# Mutating a minibinder against a Streptomyces ferric uptake regulator family protein

The target was a ferric uptake regulator family protein from Streptomyces.

Target sequence: MITPPRWGCAEWRRENLLAAISEQGGEWTVGRVKQIYRRWLRRHIYRHTIRLDLARLHRDGHLDRHGDGTPRRFYTLRQEGATS

Starting binder: MSEELRREIVEFFESAYNEFMSLASQPMSRERANALEDLIDEIHSVLLQIFEEYSRTEDEDDRRFLRYYYRQFDELEAYEDRLITRFEEEEEDD

The two are predicted to dock like this:
């Protein structure tokens, strides 16, 4: 069980999210992340927080973003060597 | 897409938008933030169902009709982001 200080830090939250995305693969929507965060954190997590976490992982080069212009926005794990 | 389905979509979004703006006009509280979040999730879920049925349509009238509501949702989501950000900042300042 992850300790509260560890889950209270946005860096640790994003690290665990990235690990889950890397392990499970597939398409990651806000809804999918909300389900896993609710299990891990045992509290209500707003869409805003999830969107910022995914955006940060994308900005840092870990994820590719898809579905702009549609309601089905999702991220996938960026494959090694896709970015400089 | 049938004319009846178009009417149902229009009516759903009119009702949802009015409810959102009603909630958004209330004083900030955790209950209000949770209600806004639940409403946004509901609207998103409806849009996802519609998108899954019509994402590959070649009917330009359908694509234009739906694109309008996809954009309306994006704007509503952005507005909710600003409300939630302000709410969370106030809780951090306690």
């Amino acid at each position: 069980m992850i300790t509260p200080p560890r889950w209270g830090c946005a860096e640790w939250r994003r690290e665990n999210l990235l690990a889950a995305i890397s392990e499970q693969g597939g398409e990651w929507t806000v809804g999918r992340v909300k389900q896993i965060y609710r299990r891990w954190l045992r509290r209500h997590i707003y869409r805003h927080t999830i969107r910022l976490d995914l955006a940060r992982l994308h900005r840092d080069g870990h994820l590719d973003r898809h579905g702009d212009g549609t309601p089905r926005r999702f991220y996938t794990l960026r494959q090694e060597g896709a970015t400089s | 897409m049938s004319e009846e389905l178009r009417r149902e979509i229009v009516e759903f979004f009119e009702s949802a938008y009015n409810e959102f703006m009603s909630l958004a006009s209330q004083p900030m509280s955790r209950e209000r933030a949770n209600a806004l979040e639940d409403l946004i999730d509901e609207i998103h879920s409806v849009l996802l169902q519609i998108f899954e049925e019509y994402s590959r349509t070649e009917d330009e009238d359908d694509r234009r009709f739906l694109r309008y509501y996809y954009r309306q949702f994006d704007e509503l989501e952005a507005y909710e982001d600003r409300l939630i950000t302000r709410f969370e900042e106030e809780e951090e300042d306690d």

All structures and effects on binding described here came from computational prediction, not from laboratory measurement.

## Glu37→Val and Asp74→Gln

The first mutant removed two acids from the binder. Glu37, on helix 2, had formed a salt bridge with target Lys34, rested against target Tyr46 and Arg47, and hydrogen-bonded to that arginine's backbone. Asp74, on helix 3, had paired with target Arg73.

The mutant was predicted to bind far worse and could not be placed reliably on the target. Losing partners for two positive charges was a plausible cause, though neither mutation could be blamed alone. The starting sequence remained the working design.

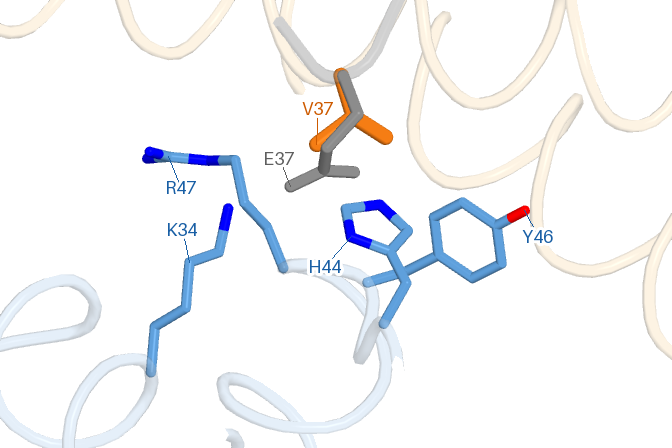
Glu37→Val overlaid on the earlier pose, with the old side chain gray, the new one orange, and target Lys34, His44, Tyr46 and Arg47 blue. The close-ups each come from a single predicted structure, whose polar contacts are dashed; the description keeps to bonds found in a majority of the models.

## Glu37→Asp

This mutation kept the binder's negative charge beside target Lys34, Tyr46 and Arg47, but shortened the side chain by one carbon.

Predicted binding improved, and the mutant became the working design. Asp37 retained the glutamate's contacts and also hydrogen-bonded to and packed against target His44. Nearby, binder Asn34 settled against that histidine and binder Asp41 against target Arg47. The shorter acid probably allowed a closer fit without sacrificing the salt bridge.

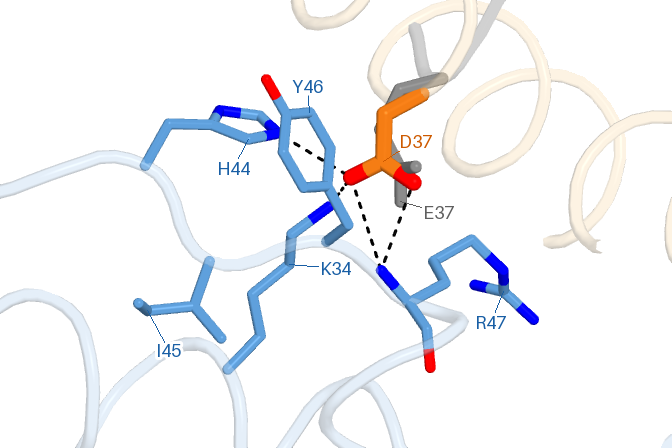
Glu37→Asp among target Lys34, His44, Ile45, Tyr46 and Arg47.

## Asn34→Ser and Phe73→His

Binder Asn34 had touched target His44 and hydrogen-bonded to target Tyr46, whereas binder Phe73 had only grazed target Arg47.

With both replaced, the design was predicted to bind much worse and was set aside. Ser34 still met target His44 but lacked the bond to Tyr46, perhaps because serine is too short, and His73 found no lasting contact. Binder His44 also lost its hydrogen bond to target Arg47, and binder Glu77 its salt bridge to target Arg73. Either mutation could have been responsible.

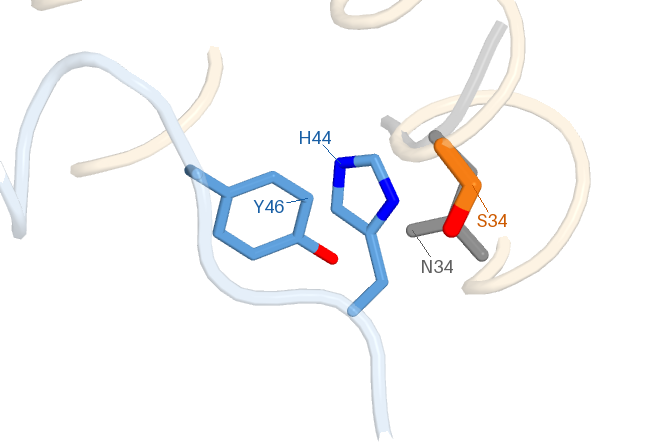
Asn34→Ser beside target His44 and Tyr46.

## Phe51→Trp

Phe51, on binder helix 2, had lain against Thr70, Pro71 and Arg72 in a target loop. Tryptophan put a larger aromatic group there.

The mutant was predicted to bind about as well, and Phe51 stayed. Trp51 covered the same residues, which suggested that the loop could accommodate a bigger ring system but had little more to offer it.

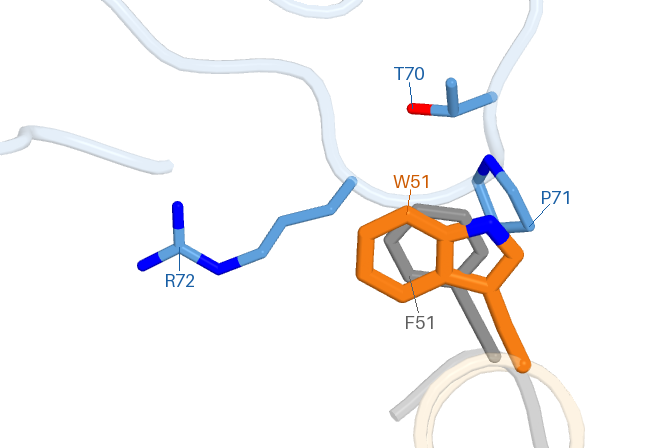
Phe51→Trp with target Thr70, Pro71 and Arg72.

## Phe51→Leu

Next, the same binder ring on target Thr70, Pro71 and Arg72 gave way to a branched aliphatic side chain.

Modelled binding fell sharply, so the working design again kept Phe51. Leu51 reached only Pro71, and binder Asp74 and Glu77 both lost their salt bridges to target Arg73. Hydrophobicity alone seemed insufficient here: a broad, flat face probably suited this loop better.

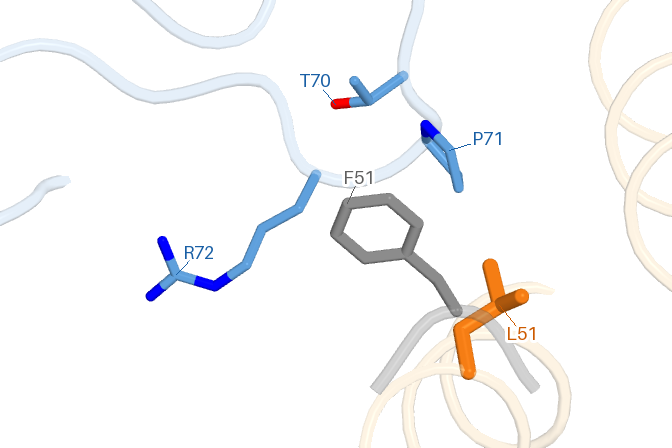
Phe51→Leu next to target Thr70, Pro71 and Arg72.

## Leu48→Glu and Glu80→Arg

Binder Leu48 had packed against target Pro71 and Arg72, while binder Glu80, on helix 3, had made only glancing contact with target Arg47.

This mutant was predicted to bind far worse and was dropped. No dependable bound arrangement emerged, so there were no new contacts to interpret. A charge in the nonpolar patch at Pro71 could have been costly, as could an arginine facing a positive surface.

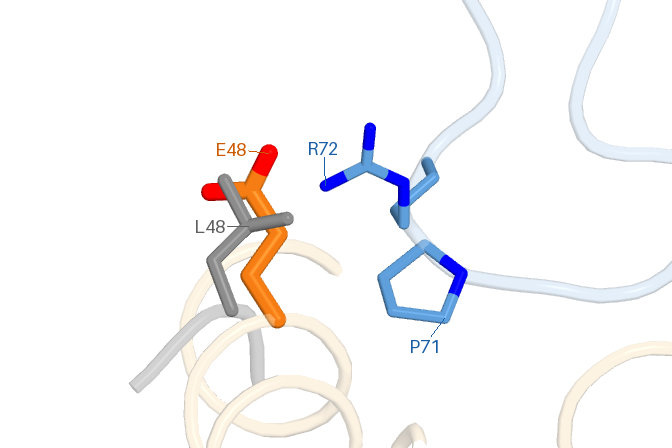
Leu48→Glu near target Pro71 and Arg72.

## Leu83→Ile and Thr85→Ala

Both mutations lay toward the end of binder helix 3. Leu83 had no persistent contact with the target, and Thr85 had hydrogen-bonded to target His48.

The pair was predicted to bind better, and both entered the working design. Ile83 stayed out of contact, Ala85 packed against His48, and binder Glu88 gained a hydrogen bond to target Thr49. A smaller side chain may have let the helix settle more comfortably, though the two contributions were not separated. Giving up a hydrogen bond did not necessarily carry a net cost.

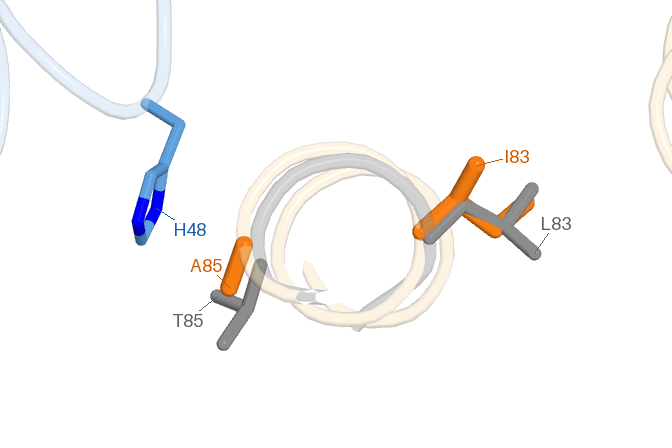
Thr85→Ala and Leu83→Ile with target His48.

## Glu80→Arg

The charge reversal at binder Glu80, which had just brushed target Arg47, was now made alone.

It was predicted to bind much worse, with no trustworthy placement on the target, and Glu80 was retained. Repulsion from the target's arginines was the likely reason, since charge acts beyond direct contact. This mutation might therefore have accounted for the earlier result with Leu48→Glu, whose own effect remained unknown.

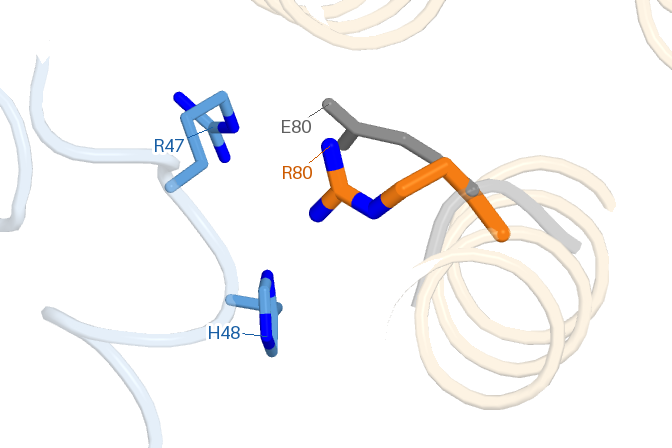
Glu80→Arg near target Arg47 and His48.

## Glu77→Trp and Phe87→Met

On binder helix 3, Glu77 had formed salt bridges with target Arg47 and Arg51, and Phe87 had lightly touched target Tyr46.

Predicted binding worsened, and neither mutation was kept. Trp77 lay against target Val30 and Arg47, and Met87 against Tyr46. Among other shifts, binder Arg30 gained a hydrogen bond to Tyr46, while binder Ala85 and Glu88 let go of target His48 and Thr49. The added packing apparently did not repay the loss of those contacts and the salt bridges.

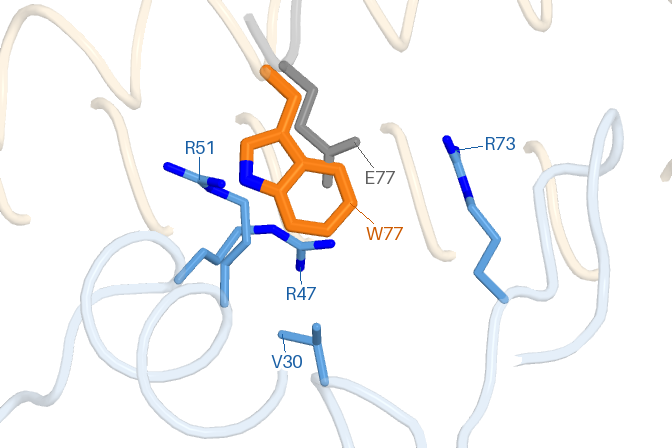
Glu77→Trp among target Val30, Arg47, Arg51 and Arg73.

## Leu47→Val and Leu66→Phe

Leu47, on binder helix 2, had rested on target Pro71. Leu66, on binder helix 3, had not engaged the target consistently.

This mutant was predicted to bind better and became the working design. Val47 kept the proline contact, Phe66 joined it, and binder Tyr70 gained packing against target Gly69 and Thr70. Aromatic rings often pair well with proline, and the smaller valine may have made room for one, but neither mutation was tested alone.

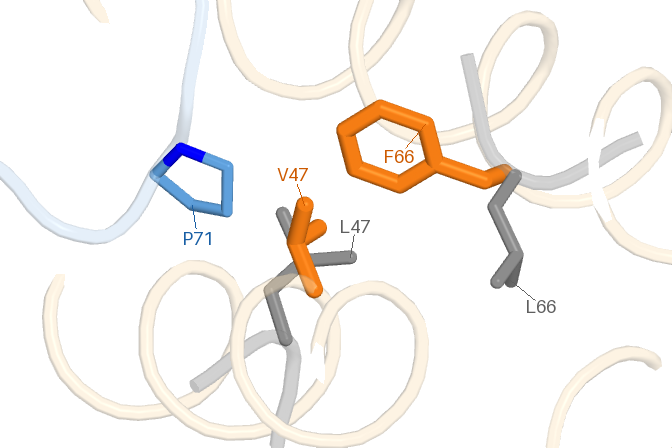
Leu47→Val and Leu66→Phe around target Pro71.

## Asp41→Leu and Phe66→Ile

Binder Asp41 had bridged the positive charges of target Lys34 and Arg47, and the newly added Phe66 had sat against target Pro71.

Replacing both made predicted binding far worse, leaving the working design unchanged. Leu41 touched both basic residues but could not balance their charge, and Ile66 lost steady contact. Binder Asn34 and Asp37 also lost their hydrogen bonds to target Tyr46 and His44, respectively. A new salt bridge from binder Glu80 to target Arg47 seemed too little compensation for disturbing both patches.

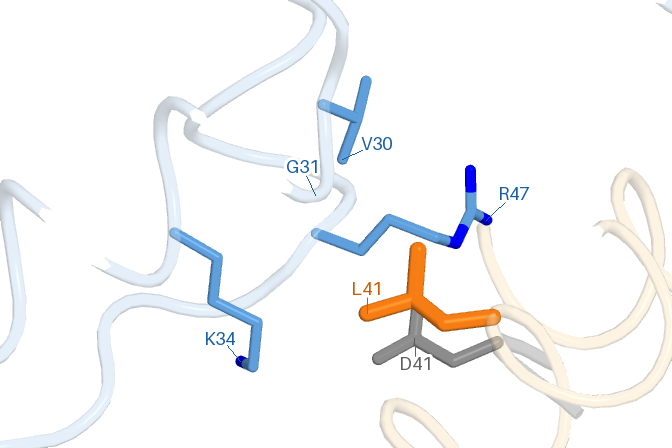
Asp41→Leu with target Val30, Gly31, Lys34 and Arg47.

## Glu11→Arg and Glu58→Asp

Neither Glu11, on binder helix 1, nor Glu58, in a binder loop, had a regular partner on the target.

Predicted binding was essentially unchanged, and the mutations were not adopted. The new residues also stayed clear of the target. Comparison with Glu80→Arg suggested that the location of a charge reversal mattered more than the change in net charge.

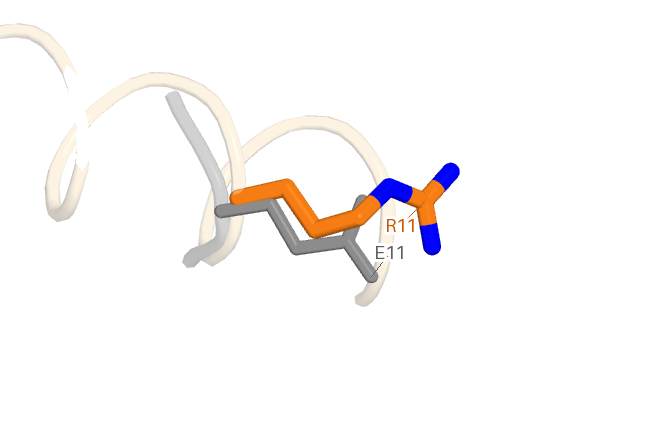
Glu11→Arg, with no target residue near enough to show.

## Leu48→Val

This mutation shortened the binder's hydrophobic side chain against target Pro71 and Arg72.

The mutant was predicted to bind worse, so Leu48 stayed. Val48 touched both residues, and binder Tyr70 gained a hydrogen bond to the backbone of target Thr70. However, binder His44 lost its bond to target Arg47, binder Glu77 its salt bridge to target Arg73, and binder Ile84 its packing on target His48. Leucine's length may have helped position the helices for those contacts.

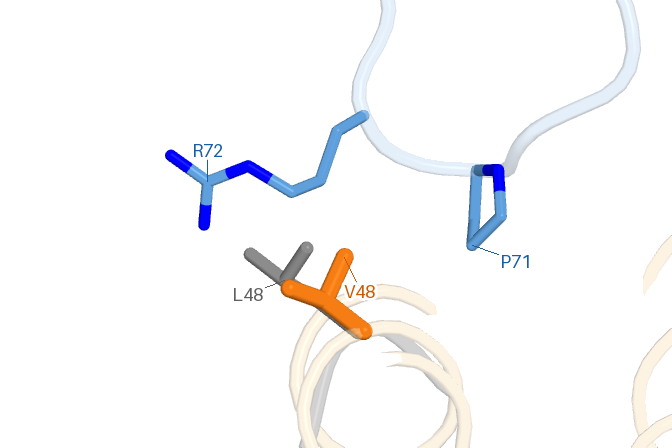
Leu48→Val beside target Pro71 and Arg72.

## Ile40→Gln and Val47→Lys

Two nonpolar residues on binder helix 2 became polar. Ile40 had leaned on target Arg47, and Val47 on target Pro71.

Computed binding was much worse, and the mutant was discarded. Gln40 still met the arginine, but Lys47 scarcely reached the proline. Target Arg47 also lost packing from binder Asp37 and Asp41 and its hydrogen bond with binder His44. Weaker nonpolar support for the arginine, a positive charge beside the proline, or both could have explained this.

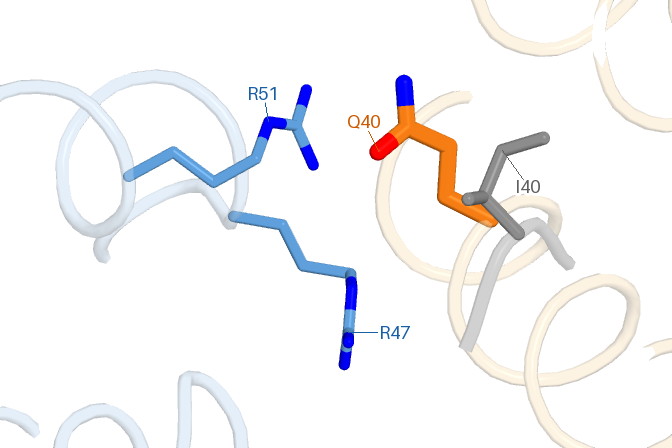
Ile40→Gln near target Arg47 and Arg51.

## Asp37→Arg and Asp94→Glu

Binder Asp37 had paired with target Lys34 and fitted against target His44, Tyr46 and Arg47. Asp94, the binder's last residue, had no stable contact.

The mutant was predicted to bind far worse, gave no convincing complex and was not kept. Arg37 was the likelier cause, because it put a long, positive side chain where a short acid had faced a lysine. The terminal mutation was chemically mild, though not tested separately.

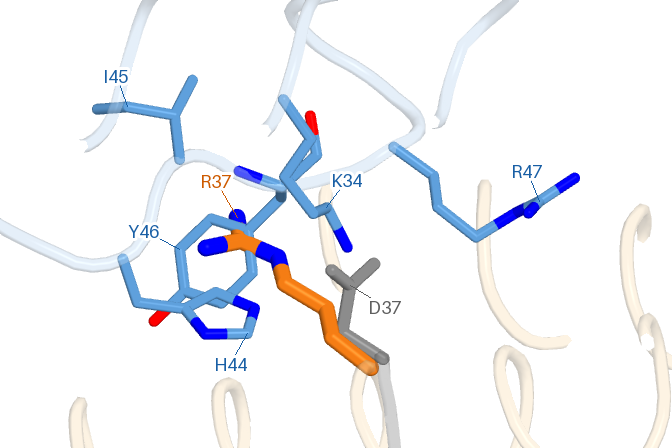
Asp37→Arg overlaid on the earlier pose, with target Lys34, His44, Ile45, Tyr46 and Arg47.

## His44→Phe and Asp81→Asn

Binder His44 had hydrogen-bonded to target Arg47 and the backbone of target Pro71, while also packing on that proline. Binder Asp81 had formed a salt bridge with target Arg51 and a hydrogen bond with target His48.

Predicted binding dropped steeply, and both original residues stayed. Phe44 and Asn81 still touched Pro71 and His48, respectively, but those polar bonds vanished, as did the salt bridge from binder Glu77 to target Arg73. Roughly preserving shape seemed inadequate without the matching hydrogen bonds and charge.

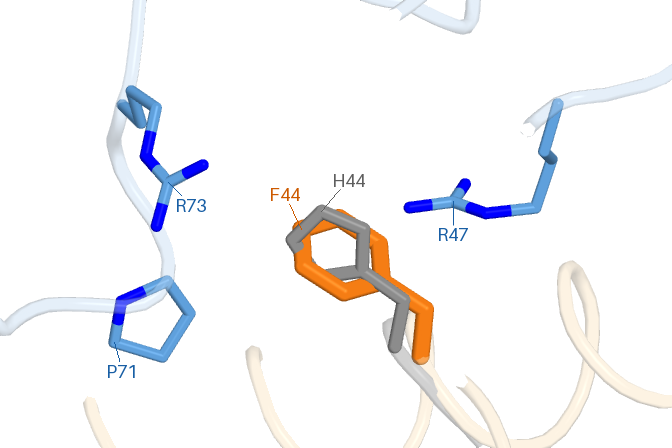
His44→Phe among target Arg47, Pro71 and Arg73.

## Glu92→Gly

Glu92, in the binder's acidic tail, had made no sustained contact with the target.

The mutant was predicted to bind much as before and was not carried forward. Gly92 found no partner either, consistent with this position contributing little to the interface.

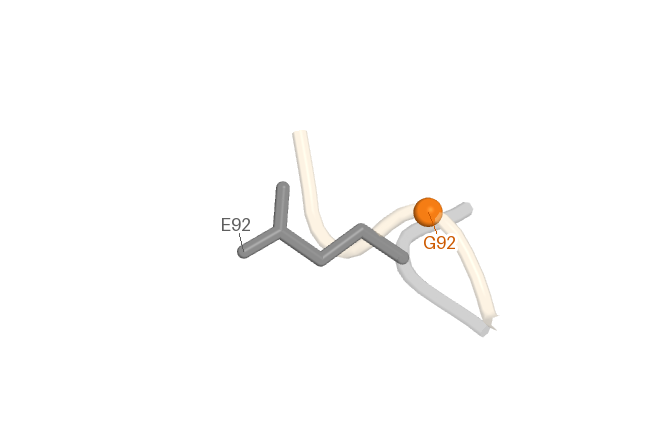
Glu92→Gly, with no target residue close enough to be drawn.

## Phe51→Ala

This mutation cut the binder's ring on target Thr70, Pro71 and Arg72 back to a methyl group.

The design was predicted to bind worse, and Phe51 remained. Ala51 made only faint contact with Pro71, again pointing to the value of an aromatic face. The penalty was smaller than for leucine, however, so side-chain size alone did not explain the results at this position.

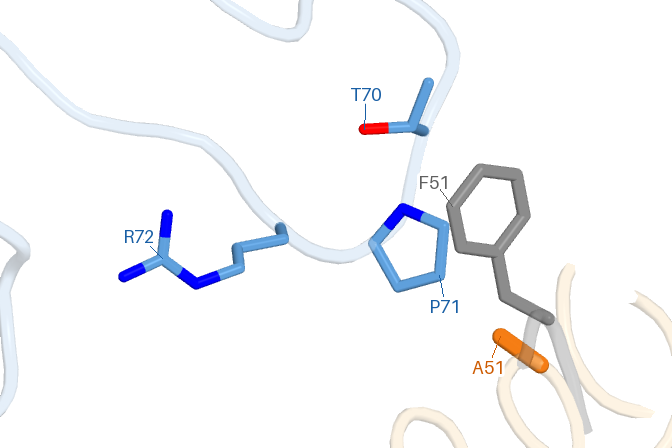
Phe51→Ala with target Thr70, Pro71 and Arg72.

## Ile40→Tyr and Glu88→Val

Binder Ile40 had packed against target Arg47. Binder Glu88 by now only skimmed target Tyr46, His48 and Thr49.

The mutant was predicted to bind far worse and was rejected. Tyr40 still touched Arg47, Val88 just brushed Tyr46, and binder Phe87 gained packing on that tyrosine. Meanwhile, target Arg47 lost packing from binder Asp41 and its bond with binder His44, and binder Phe66 left target Pro71. The bulky Tyr40 may have crowded the arginine, although removing the acid at position 88 could also have mattered.

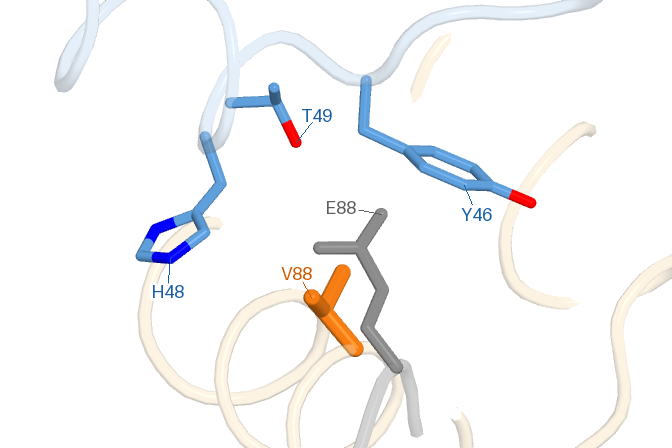
Glu88→Val near target Tyr46, His48 and Thr49.

## The final design

The best design carried Glu37→Asp, Leu47→Val, Leu66→Phe, Leu83→Ile and Thr85→Ala. It was predicted to bind far better than the starting binder, and its interface was modelled with confidence.

Final binder: MSEELRREIVEFFESAYNEFMSLASQPMSRERANALDDLIDEIHSVVLQIFEEYSRTEDEDDRRFFRYYYRQFDELEAYEDRIIARFEEEEEDD

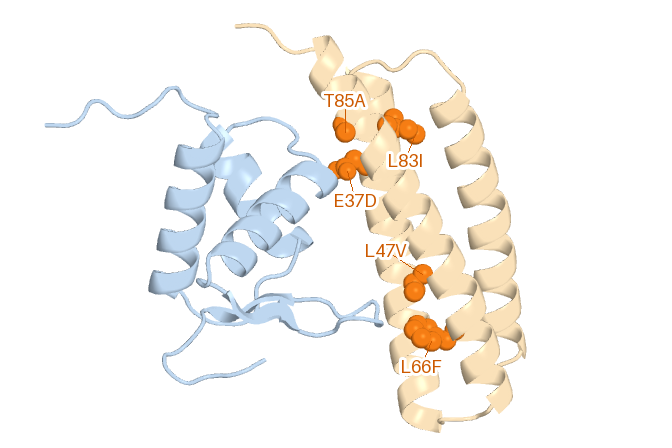
The whole final complex, with the target pale blue, the binder pale orange and the side chains that differ from the start as orange spheres.

## What this target wanted from a binder

The predictions favored acids on binder helices 2 and 3 facing the target's positive residues: Asp37 at Lys34, Asp41 at Lys34 and Arg47, Glu77 at Arg47, Arg51 and Arg73, and Asp81 at Arg51. At position 37, the shorter acid was preferred. Binder Ile40 gave nonpolar support to target Arg47, while binder Asn34 and His44 supplied hydrogen bonds, although the evidence for these three came from double mutants.

Around target Pro71, the predictions favored a hydrophobic cluster of binder Val47, Leu48, Phe51, Phe66 and Tyr70, with leucine over valine at 48 and an aromatic ring at 51. Near target His48, binder Ile84 and the small Ala85 provided further packing.

The clearest things to avoid were arginine at binder position 80, loss of the ring at 51 and shortening of Leu48. Double mutants also argued against removing interface acids, placing positive charge at 37 or 47, and putting polar or bulky residues at 40. The mutations tried at 11, 58 and 92, away from the interface, left predicted binding about the same.